# Side-chain swaps in a minibinder for a subtilisin inhibitor domain

The target was a subtilisin inhibitor domain-containing protein from Streptosporangiaceae.

Target sequence: MVALVAPGASPAQAADCSGSLIEHIPIKTYGHLDVYYDSATKRNCAKTVSSSSTWGASKFMAVYLIVCEETSPASSCKQRAMDYDDGQYKYYAGPRSLPAGGRCIFAIGKIYSTQASTSPTASHCG

Starting binder: MELKELESYEVEIPGGRILFVTIYEVDGKRLVFVFDPDTFDGYIFATDPDEADKKLEEVIKLFE

Modelled complex:
């Protein structure tokens, strides 16, 4: 949640991801990394979401979204922009959204000490 | 892809600046994330294990 974490948060917290789900990457059995692309706004959005088995348990969760300078798939990502959310959360980290039109992205989701990412390093270019 | 963290450390570069370096293993390769917390610049690369040290040195110089 944003700085107004008192929960039961208002619309002032970041809007949920819009667009199409383009990645749903498991983080062991704890949850998953979801990445979206909205072709109308040319934004990518990522969040790390608890599975049913960890839903409601307070735990370390993180999401990192990186927009690369690269415009075609590559084994490297020169960071053009980055946003992230981490903390002791019960349900999810993020969402975080960045303008990414024409560029590749790299995203990481983490729950407890386990993490997973998109692949290749620079991916989802367009 | 599932990332297995191998190392995480700081590297001091000229001007008293530090970079965070995290090295992961992924499917027999190294995925290395170099991050400058002062400028928020970053560079991520995947490479074979025997090339990782050389590539990392090259990448660190991009931040100097």
């Amino acid at each position: 949640m944003v700085a107004l974490v008192a929960p039961g948060a208002s619309p002032a917290q970041a809007a949920d991801c819009s667009g199409s789900l383009i990645e749903h990457i498991p983080i062991k059995t704890y949850g998953h990394l979801d990445v979206y692309y909205d072709s109308a706004t040319k934004r990518n959005c990522a969040k790390t979401v608890s599975s049913s088995s960890t839903w409601g348990a307070s735990k370390f969760m993180a999401v990192y979204l990186i927009v690369c300078e690269e415009t075609s798939p590559a084994s490297s990502c020169k960071q053009r922009a980055m946003d992230y959310d981490d903390g002791q959360y019960k349900y999810y980290a993020g969402p975080r959204s960045l303008p990414a039109g024409g560029r590749c992205i790299f995203a990481i989701g983490k729950i407890y000490s386990t993490q997973a990412s998109t692949s290749p390093t620079a991916s989802h270019c367009g | 892809m599932e990332l297995k963290e191998l190392e995480s450390y700081e590297v001091e570069i000229p001007g008293g600046r530090i970079l965070f370096v995290t090295i992961y293993e992924v499917d027999g390769k190294r995925l290395v994330f170099v991050f400058d917390p002062d400028t928020f610049d970053g560079y991520i690369f995947a490479t074979d294990p025997d090339e990782a040290d050389k590539k990392l040195e090259e990448v660190i110089k991009l931040f100097e």

All structures and binding outcomes here came from computational predictions, and none was measured.

## Candidate 1

The binder's Gly42 was swapped to Ala and Ala46 to Gly. Their backbones had hydrogen-bonded to those of target Gln79 and Ser75, respectively.

The pair was predicted to be severely damaging, and no reliable complex emerged. Glycine's flexibility at position 46 may have loosened the binder's fourth strand, but neither swap was tested alone.

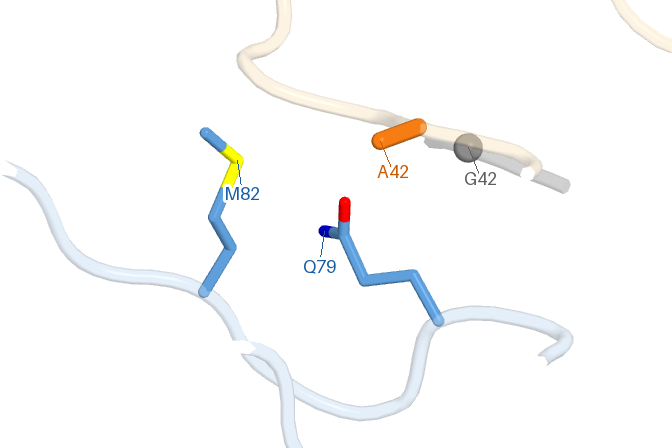
Gly42 to Ala near target Gln79 and Met82, with the old residue gray, the new one orange and the target blue. Here and below, any dashes link polar atoms that lie close in one sampled model; only those that persist from model to model count as bonds in the text.

## Candidate 2

Binder Glu2 went to Asn, Leu3 to Tyr and Tyr43 to Asp. On the target, Glu2 had grazed Lys28 and residues 114 to 116, Leu3 had nestled against Ile108, Gln115 and Ser117, and Tyr43 had covered Ser76 and Lys78.

This was a far poorer predicted binder, with an uncertain placement. Aspartate might seem a natural partner for the target's lysine, but any such attraction did not rescue this combination.

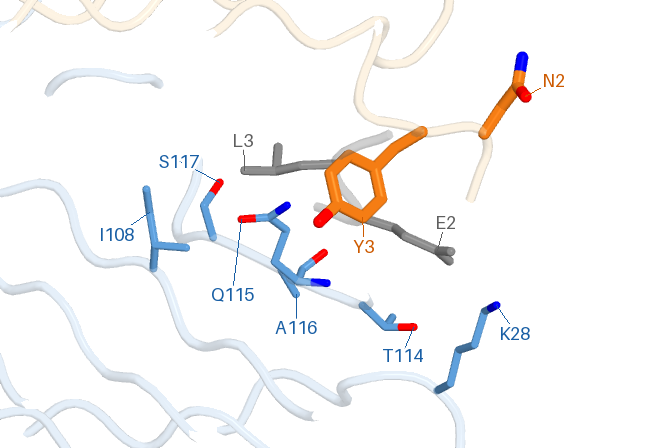
Leu3 to Tyr and Glu2 to Asn, overlaid on the earlier pose near target Lys28, Ile108 and Gln115.

## Candidate 3

The binder swaps were Glu2 to Tyr, Gly42 to Ile and Ile44 to Met. Glu2 had been peripheral, and Gly42 had paired with target Gln79. Ile44 had bonded to the backbone of target Cys77 while resting against that residue, Ile66, Phe106 and Thr121.

Together they were expected to hurt badly, and the binding geometry was unresolved. Flexible methionine may have filled that largely hydrophobic patch less snugly than isoleucine.

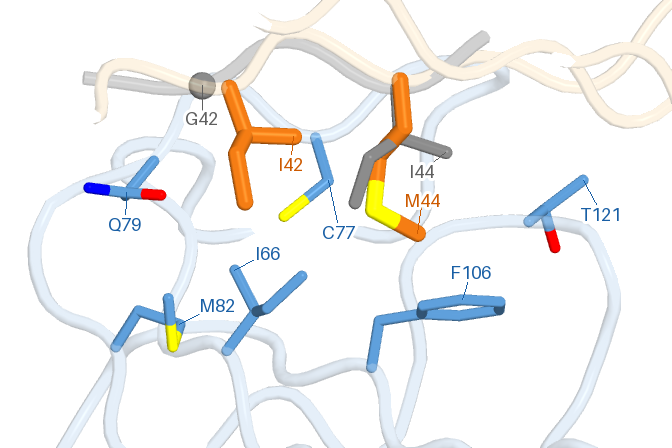
Ile44 to Met and Gly42 to Ile, with target Ile66, Cys77, Gln79 and Phe106.

## Candidate 4

Binder Leu3, which lay against target Ile108, Gln115 and Ser117, became Gly. Binder Tyr43, over target Ser76 and Lys78, became Phe.

These swaps were predicted to destabilize the complex greatly, and no trustworthy arrangement was found. Losing leucine's whole side chain seemed a likelier cause than losing tyrosine's hydroxyl, though the two were not separated.

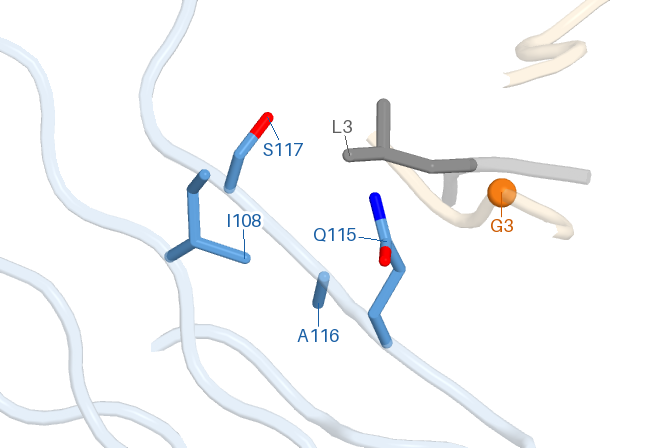
Leu3 to Gly beside target Ile108, Gln115, Ala116 and Ser117.

## Candidate 5

This candidate took binder Asp41 to His and Ile44 to Met. Asp41 had only brushed target Gln79, whereas Ile44 had occupied the patch around target Phe106.

Predicted binding was much poorer, with no dependable model of the complex. Met44 had now appeared in two such candidates, which cast suspicion on it without clearing the histidine.

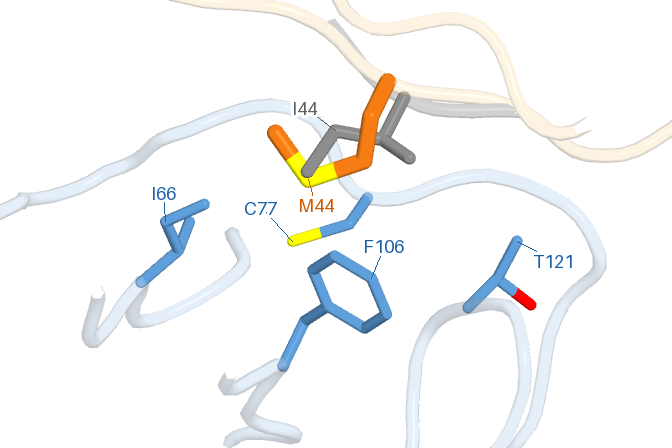
Ile44 to Met among target Ile66, Cys77, Phe106 and Thr121.

## Candidate 6

Binder Leu3 went to Phe, Phe33 to Tyr and Ile44 to Phe. Leu3 had touched the target around Ile108, while Phe33 and Ile44 had both leaned on target Ile66.

The set was expected to hurt, though less drastically than the earlier ones. Its placement remained doubtful. Every swap added bulk, so crowding was a plausible explanation.

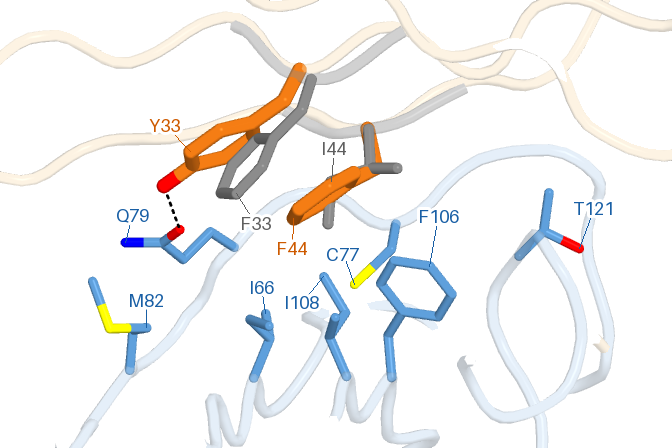
Ile44 to Phe and Phe33 to Tyr, with target Ile66, Phe106 and Ile108.

## Candidate 7

Binder Tyr43 was swapped to Asp and Ile44 to Ala. These neighbors had covered target Ser76 to Lys78, with Ile44 also reaching target Ile66, Phe106 and Thr121.

A heavy destabilization was predicted, and the binder found no convincing position. Shrinking both side chains probably removed too much nonpolar surface from the strand.

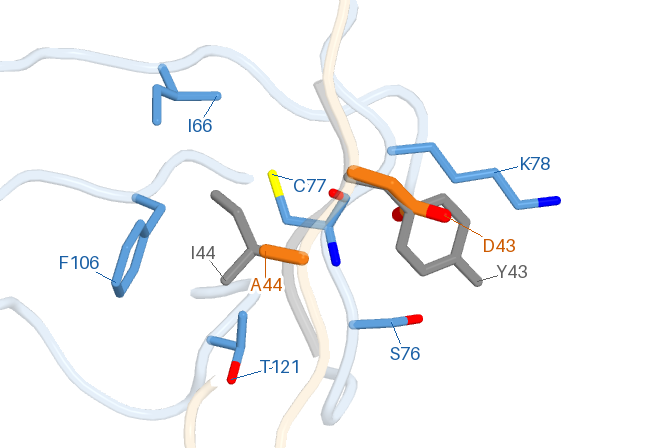
Ile44 to Ala and Tyr43 to Asp, superimposed on the earlier pose near target Cys77, Lys78 and Phe106.

## Candidate 8

The binder's Glu2 became Tyr, Tyr24 became Asp and Ile44 became Val. Glu2 had made only glancing contact, Tyr24 had touched and hydrogen-bonded to target Gln115, and Ile44 had sat against the Phe106 patch.

The combination was predicted to be very damaging and gave no credible complex. Valine is only one carbon short of isoleucine, but the simultaneous loss of the binder's Tyr24 ring obscured its effect.

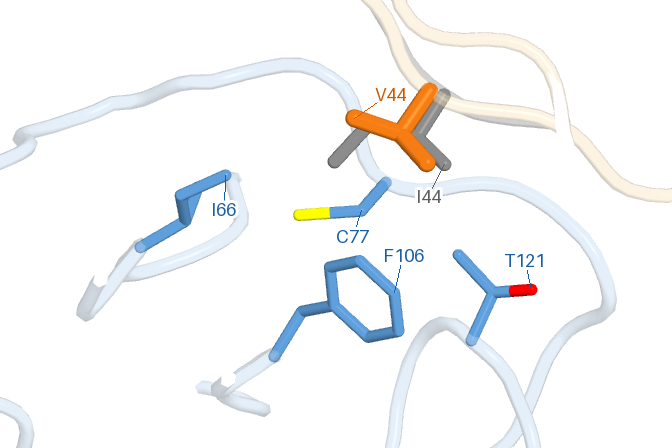
Ile44 to Val facing target Ile66, Cys77, Phe106 and Thr121.

## Candidate 9

Binder Glu2, at the interface's edge, went to Lys, and Phe40 went to Ala. Phe40 had rested on target Met82 and made a backbone hydrogen bond to target Gln79.

The result was a much poorer predicted binder whose docking was unclear. Either the charge reversal or the very small side chain at position 40 could have been responsible.

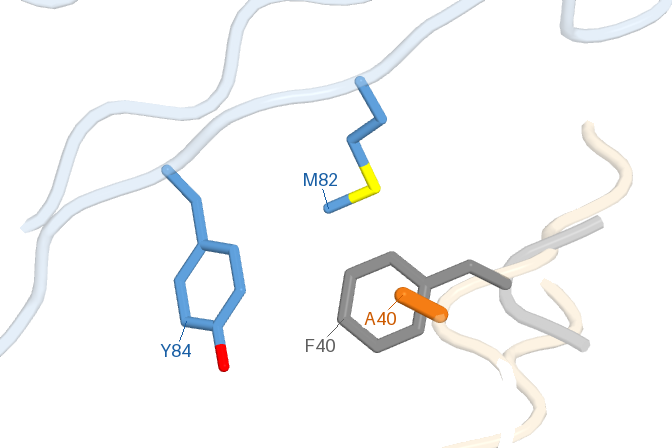
Phe40 to Ala near target Met82 and Tyr84.

## Candidate 10

Binder Phe40 was swapped to Met and Ala46 to Thr. Phe40 had contacted target Met82 and Gln79, and Ala46 had paired with the backbone of target Ser75.

This was predicted to be advantageous, and the candidate became the running best. Both backbone bonds survived, and Thr46 added a hydrogen bond to target Thr121. Met40 gave up the Met82 contact, and binder Tyr24 lost its bond to target Gln115. Threonine suits strands and carries a hydroxyl, so it may have secured this end, although the credit belonged to the pair.

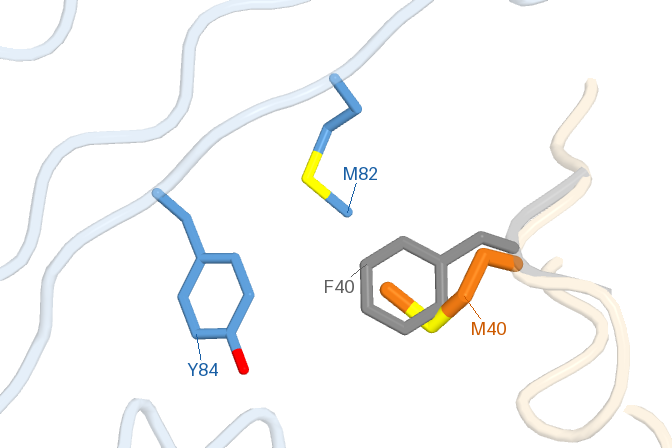
Phe40 to Met beside target Met82 and Tyr84.

## Candidate 11

On the new running best, binder Gly42 went to Leu and Tyr43 to Ile. Gly42 had offered only its backbone to target Gln79, while Tyr43 had lain across target Ser76 and Lys78.

The swaps were expected to hurt considerably. Leu42 kept the backbone bond and added contact with Gln79, but Ile43 merely skimmed target Cys77 and Lys78. Binder Phe33 shifted from target Ile66 to Phe106 and Ile108, and binder Leu3 left Ile108. Weaker packing at position 43 in this setting may have contributed.

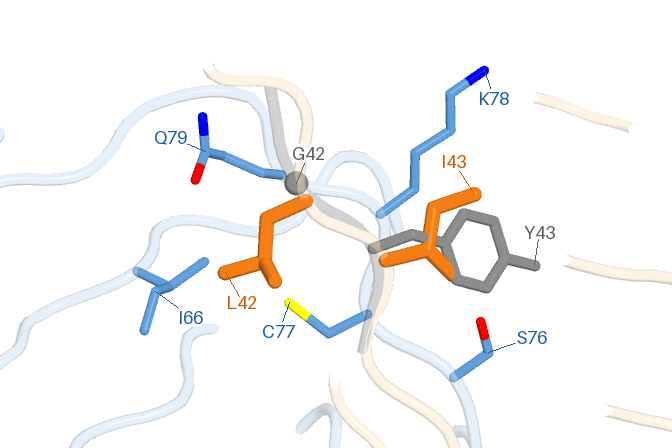
Gly42 to Leu and Tyr43 to Ile along target Ser76 to Gln79.

## Candidate 12

The binder swaps were Leu3 to Ile, Glu5 to Gln and Gly42 to Ser. Leu3 had touched target Ile108 and Ser117 and paired with the Gln115 backbone. Glu5 had grazed Gln115, and Gly42 had paired with target Gln79.

Predicted binding fell sharply. Ile3 gained a hydrogen bond to Gln115 and Ser42 gained one to Gln79, while Gln5 stayed marginal. However, Ile3 no longer reached Ile108, and binder Phe33 left target Ile66. The added polar bonds may not have repaid that lost hydrophobic contact.

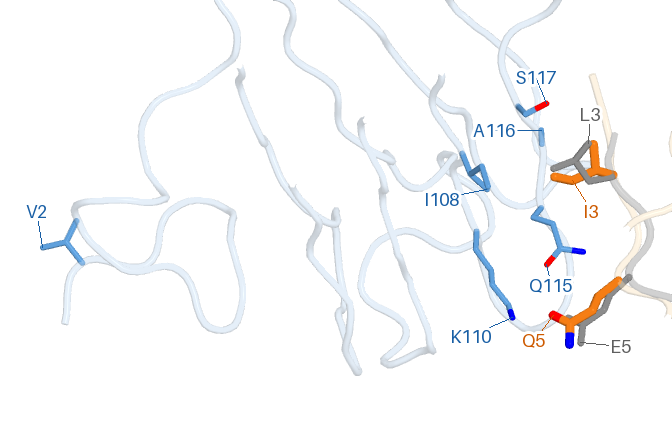
Leu3 to Ile and Glu5 to Gln near target Ile108, Gln115 and Ser117.

## Candidate 13

Binder Val26, which had no lasting target contact, became Ala. Binder Gly42, opposite target Gln79, became Leu.

This pair was predicted to stabilize the complex and was carried forward. Leu42 settled against Gln79 with its backbone bond intact, while Ala26 stayed clear of the target. Binder Phe33 moved onto target Phe106 and Ile108, binder Leu3 traded Ile108 for target Ala116, and binder Phe33 and Ile44 both left target Ile66. Candidate 11 had also carried Leu42, so keeping Tyr43 or gaining Ala26 apparently made the difference.

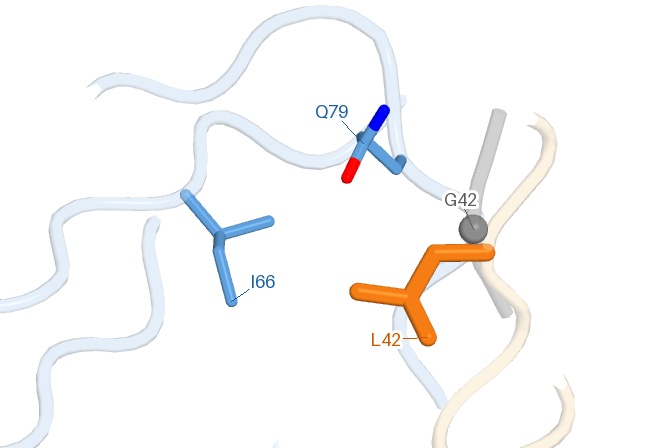
Gly42 to Leu with target Ile66 and Gln79.

## Candidate 14

Binder Met1 went to Asn and Ile44 to Ser. Met1 had paired with the backbone of target Ser117 and touched Ser119. Ile44 had paired with target Cys77 and touched Phe106 and Thr121.

The predicted damage was large, and no binding mode could be trusted. Small polar side chains probably could not replace the nonpolar ones at these anchors.

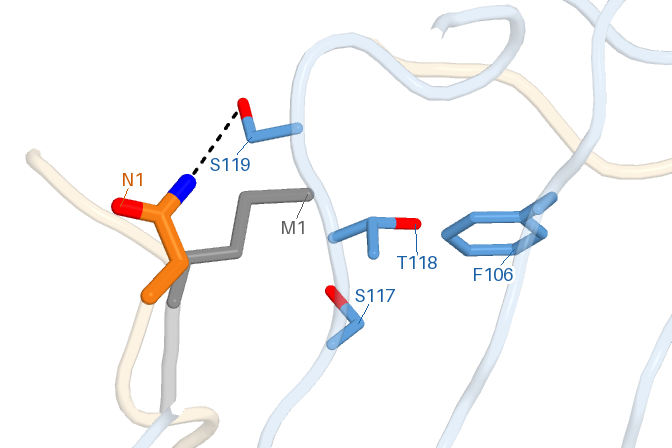
Met1 to Asn near target Phe106 and Ser117 to Ser119.

## Candidate 15

Binder Met40, whose backbone bonded to target Gln79, was swapped to Tyr. Binder Ile44, against target Phe106 and Thr121, was swapped to Leu.

This was a poorer predicted binder than the running best. Both backbone bonds remained, and Leu44 even added packing with target Cys77, although binder Leu3 lost target Ala116. The contacts did not clearly explain the decline, but isoleucine's greater preference for strands may have mattered.

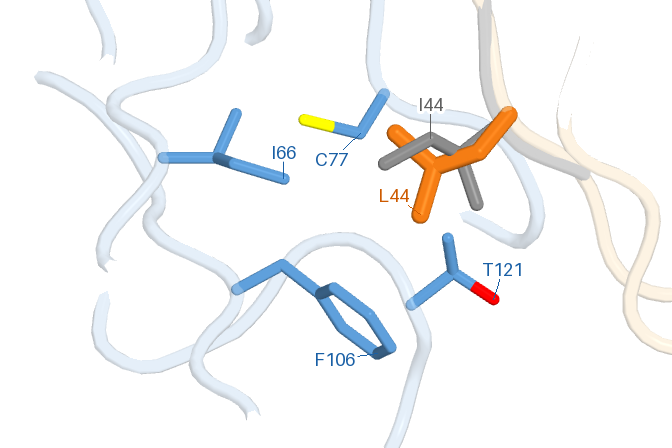
Ile44 to Leu among target Ile66, Cys77, Phe106 and Thr121.

## Candidate 16

Binder Glu2 became Ser and Leu42 became Ala. Glu2 had loosely bordered target Lys28 and residues 114 to 116, and Leu42 had lain against target Gln79.

The swaps were predicted to be tolerated, with essentially no change, so the running best stayed. Ser2 remained peripheral, while Ala42 kept the Gln79 contacts and added a backbone hydrogen bond. Binder Leu3 regained target Ile108, binder Tyr24 bonded to target Gln115 again, and binder Phe33 returned from target Phe106 to Ile66. A methyl group therefore seemed sufficient at position 42, suggesting that candidate 1 had suffered from Gly46 or its different background.

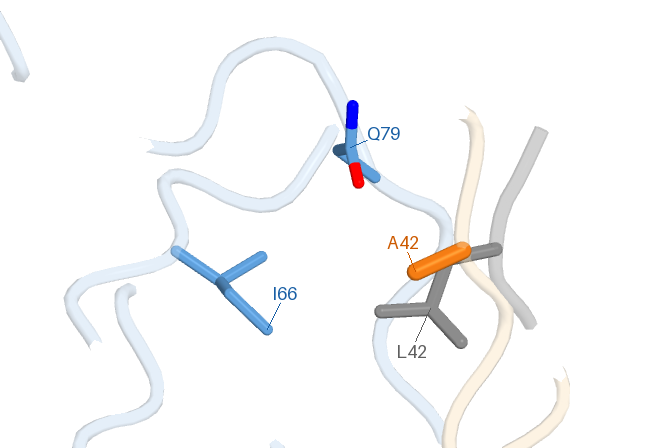
Leu42 to Ala with target Ile66 and Gln79.

## Candidate 17

The binder's Ser8 went to Ala, Tyr9 to Lys and Tyr43 to Ile. Only Tyr43 had steadily touched the target, at Ser76 and Lys78.

This set was expected to hurt greatly, and the complex could not be modelled with confidence. The swaps in the binder's first strand may have disturbed its own fold, but their effect could not be separated from that of Ile43.

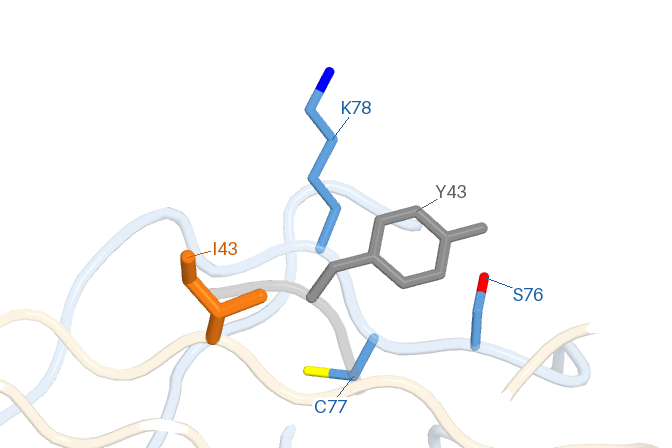
Tyr43 to Ile opposite target Ser76, Cys77 and Lys78.

## Candidate 18

Binder Phe20 was swapped to Asn, Phe33 to Met and Tyr43 to Ile. Phe20 had made no persistent target contact, Phe33 had pressed against target Phe106 and Ile108, and Tyr43 had covered target Ser76 and Lys78.

The trio was expected to help, and it became the running best. Asn20 stayed off the target, Met33 kept only faint contacts, and Ile43 rested on Lys78. Binder Ile44 gained a backbone hydrogen bond to Ser76, while binder Leu3 lost target Ala116. Smaller side chains may have let the strands sit closer. Given candidates 11 and 17, any benefit from Ile43 apparently depended on its companions.

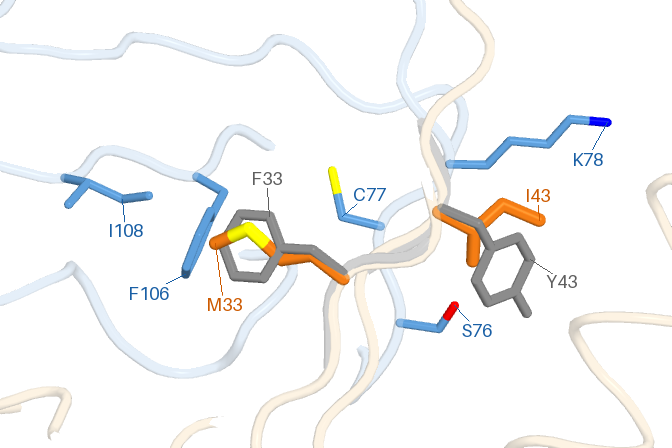
Tyr43 to Ile and Phe33 to Met, with target Ser76, Lys78, Phe106 and Ile108.

## What the predictions favored

Candidate 18 was the best overall, a far better predicted binder than the start, with a confidently modelled interface. It carried Phe20 to Asn, Val26 to Ala, Phe33 to Met, Phe40 to Met, Gly42 to Leu, Tyr43 to Ile and Ala46 to Thr.

Final binder: MELKELESYEVEIPGGRILNVTIYEADGKRLVMVFDPDTMDLIIFTTDPDEADKKLEEVIKLFE

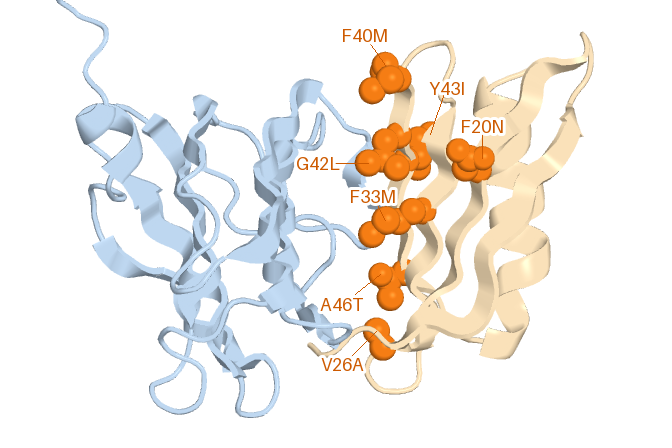
The final complex, with the target pale blue, the binder pale orange and the changed side chains as orange spheres.

The predictions favored a binder strand, residues 40 to 46, hydrogen-bonded through its backbone along target Ser75 to Gln79. On that strand, they favored Ile44 against target Phe106 and Thr121, a hydroxyl-bearing Thr46 near Thr121, and Phe45 over target Ser76. Met served at position 40, Leu or Ala at 42, and Tyr or, in the right setting, Ile at 43 beside target Lys78.

The binder's N-terminus formed the other anchor, with nonpolar Met1 and Leu3 along target Gln115 to Ser119. Binder Tyr24 on target Gln115 and Leu31 on target Phe106 added support.

Every candidate that replaced binder Leu3 or Ile44, or put Asp at 43, was a poorer predicted binder. Swaps always came in groups, so these were patterns rather than isolated effects. Even so, the predictions favored preserving those nonpolar anchors and the strand pairing, and avoiding swaps that gained hydrogen bonds at the cost of hydrophobic fit.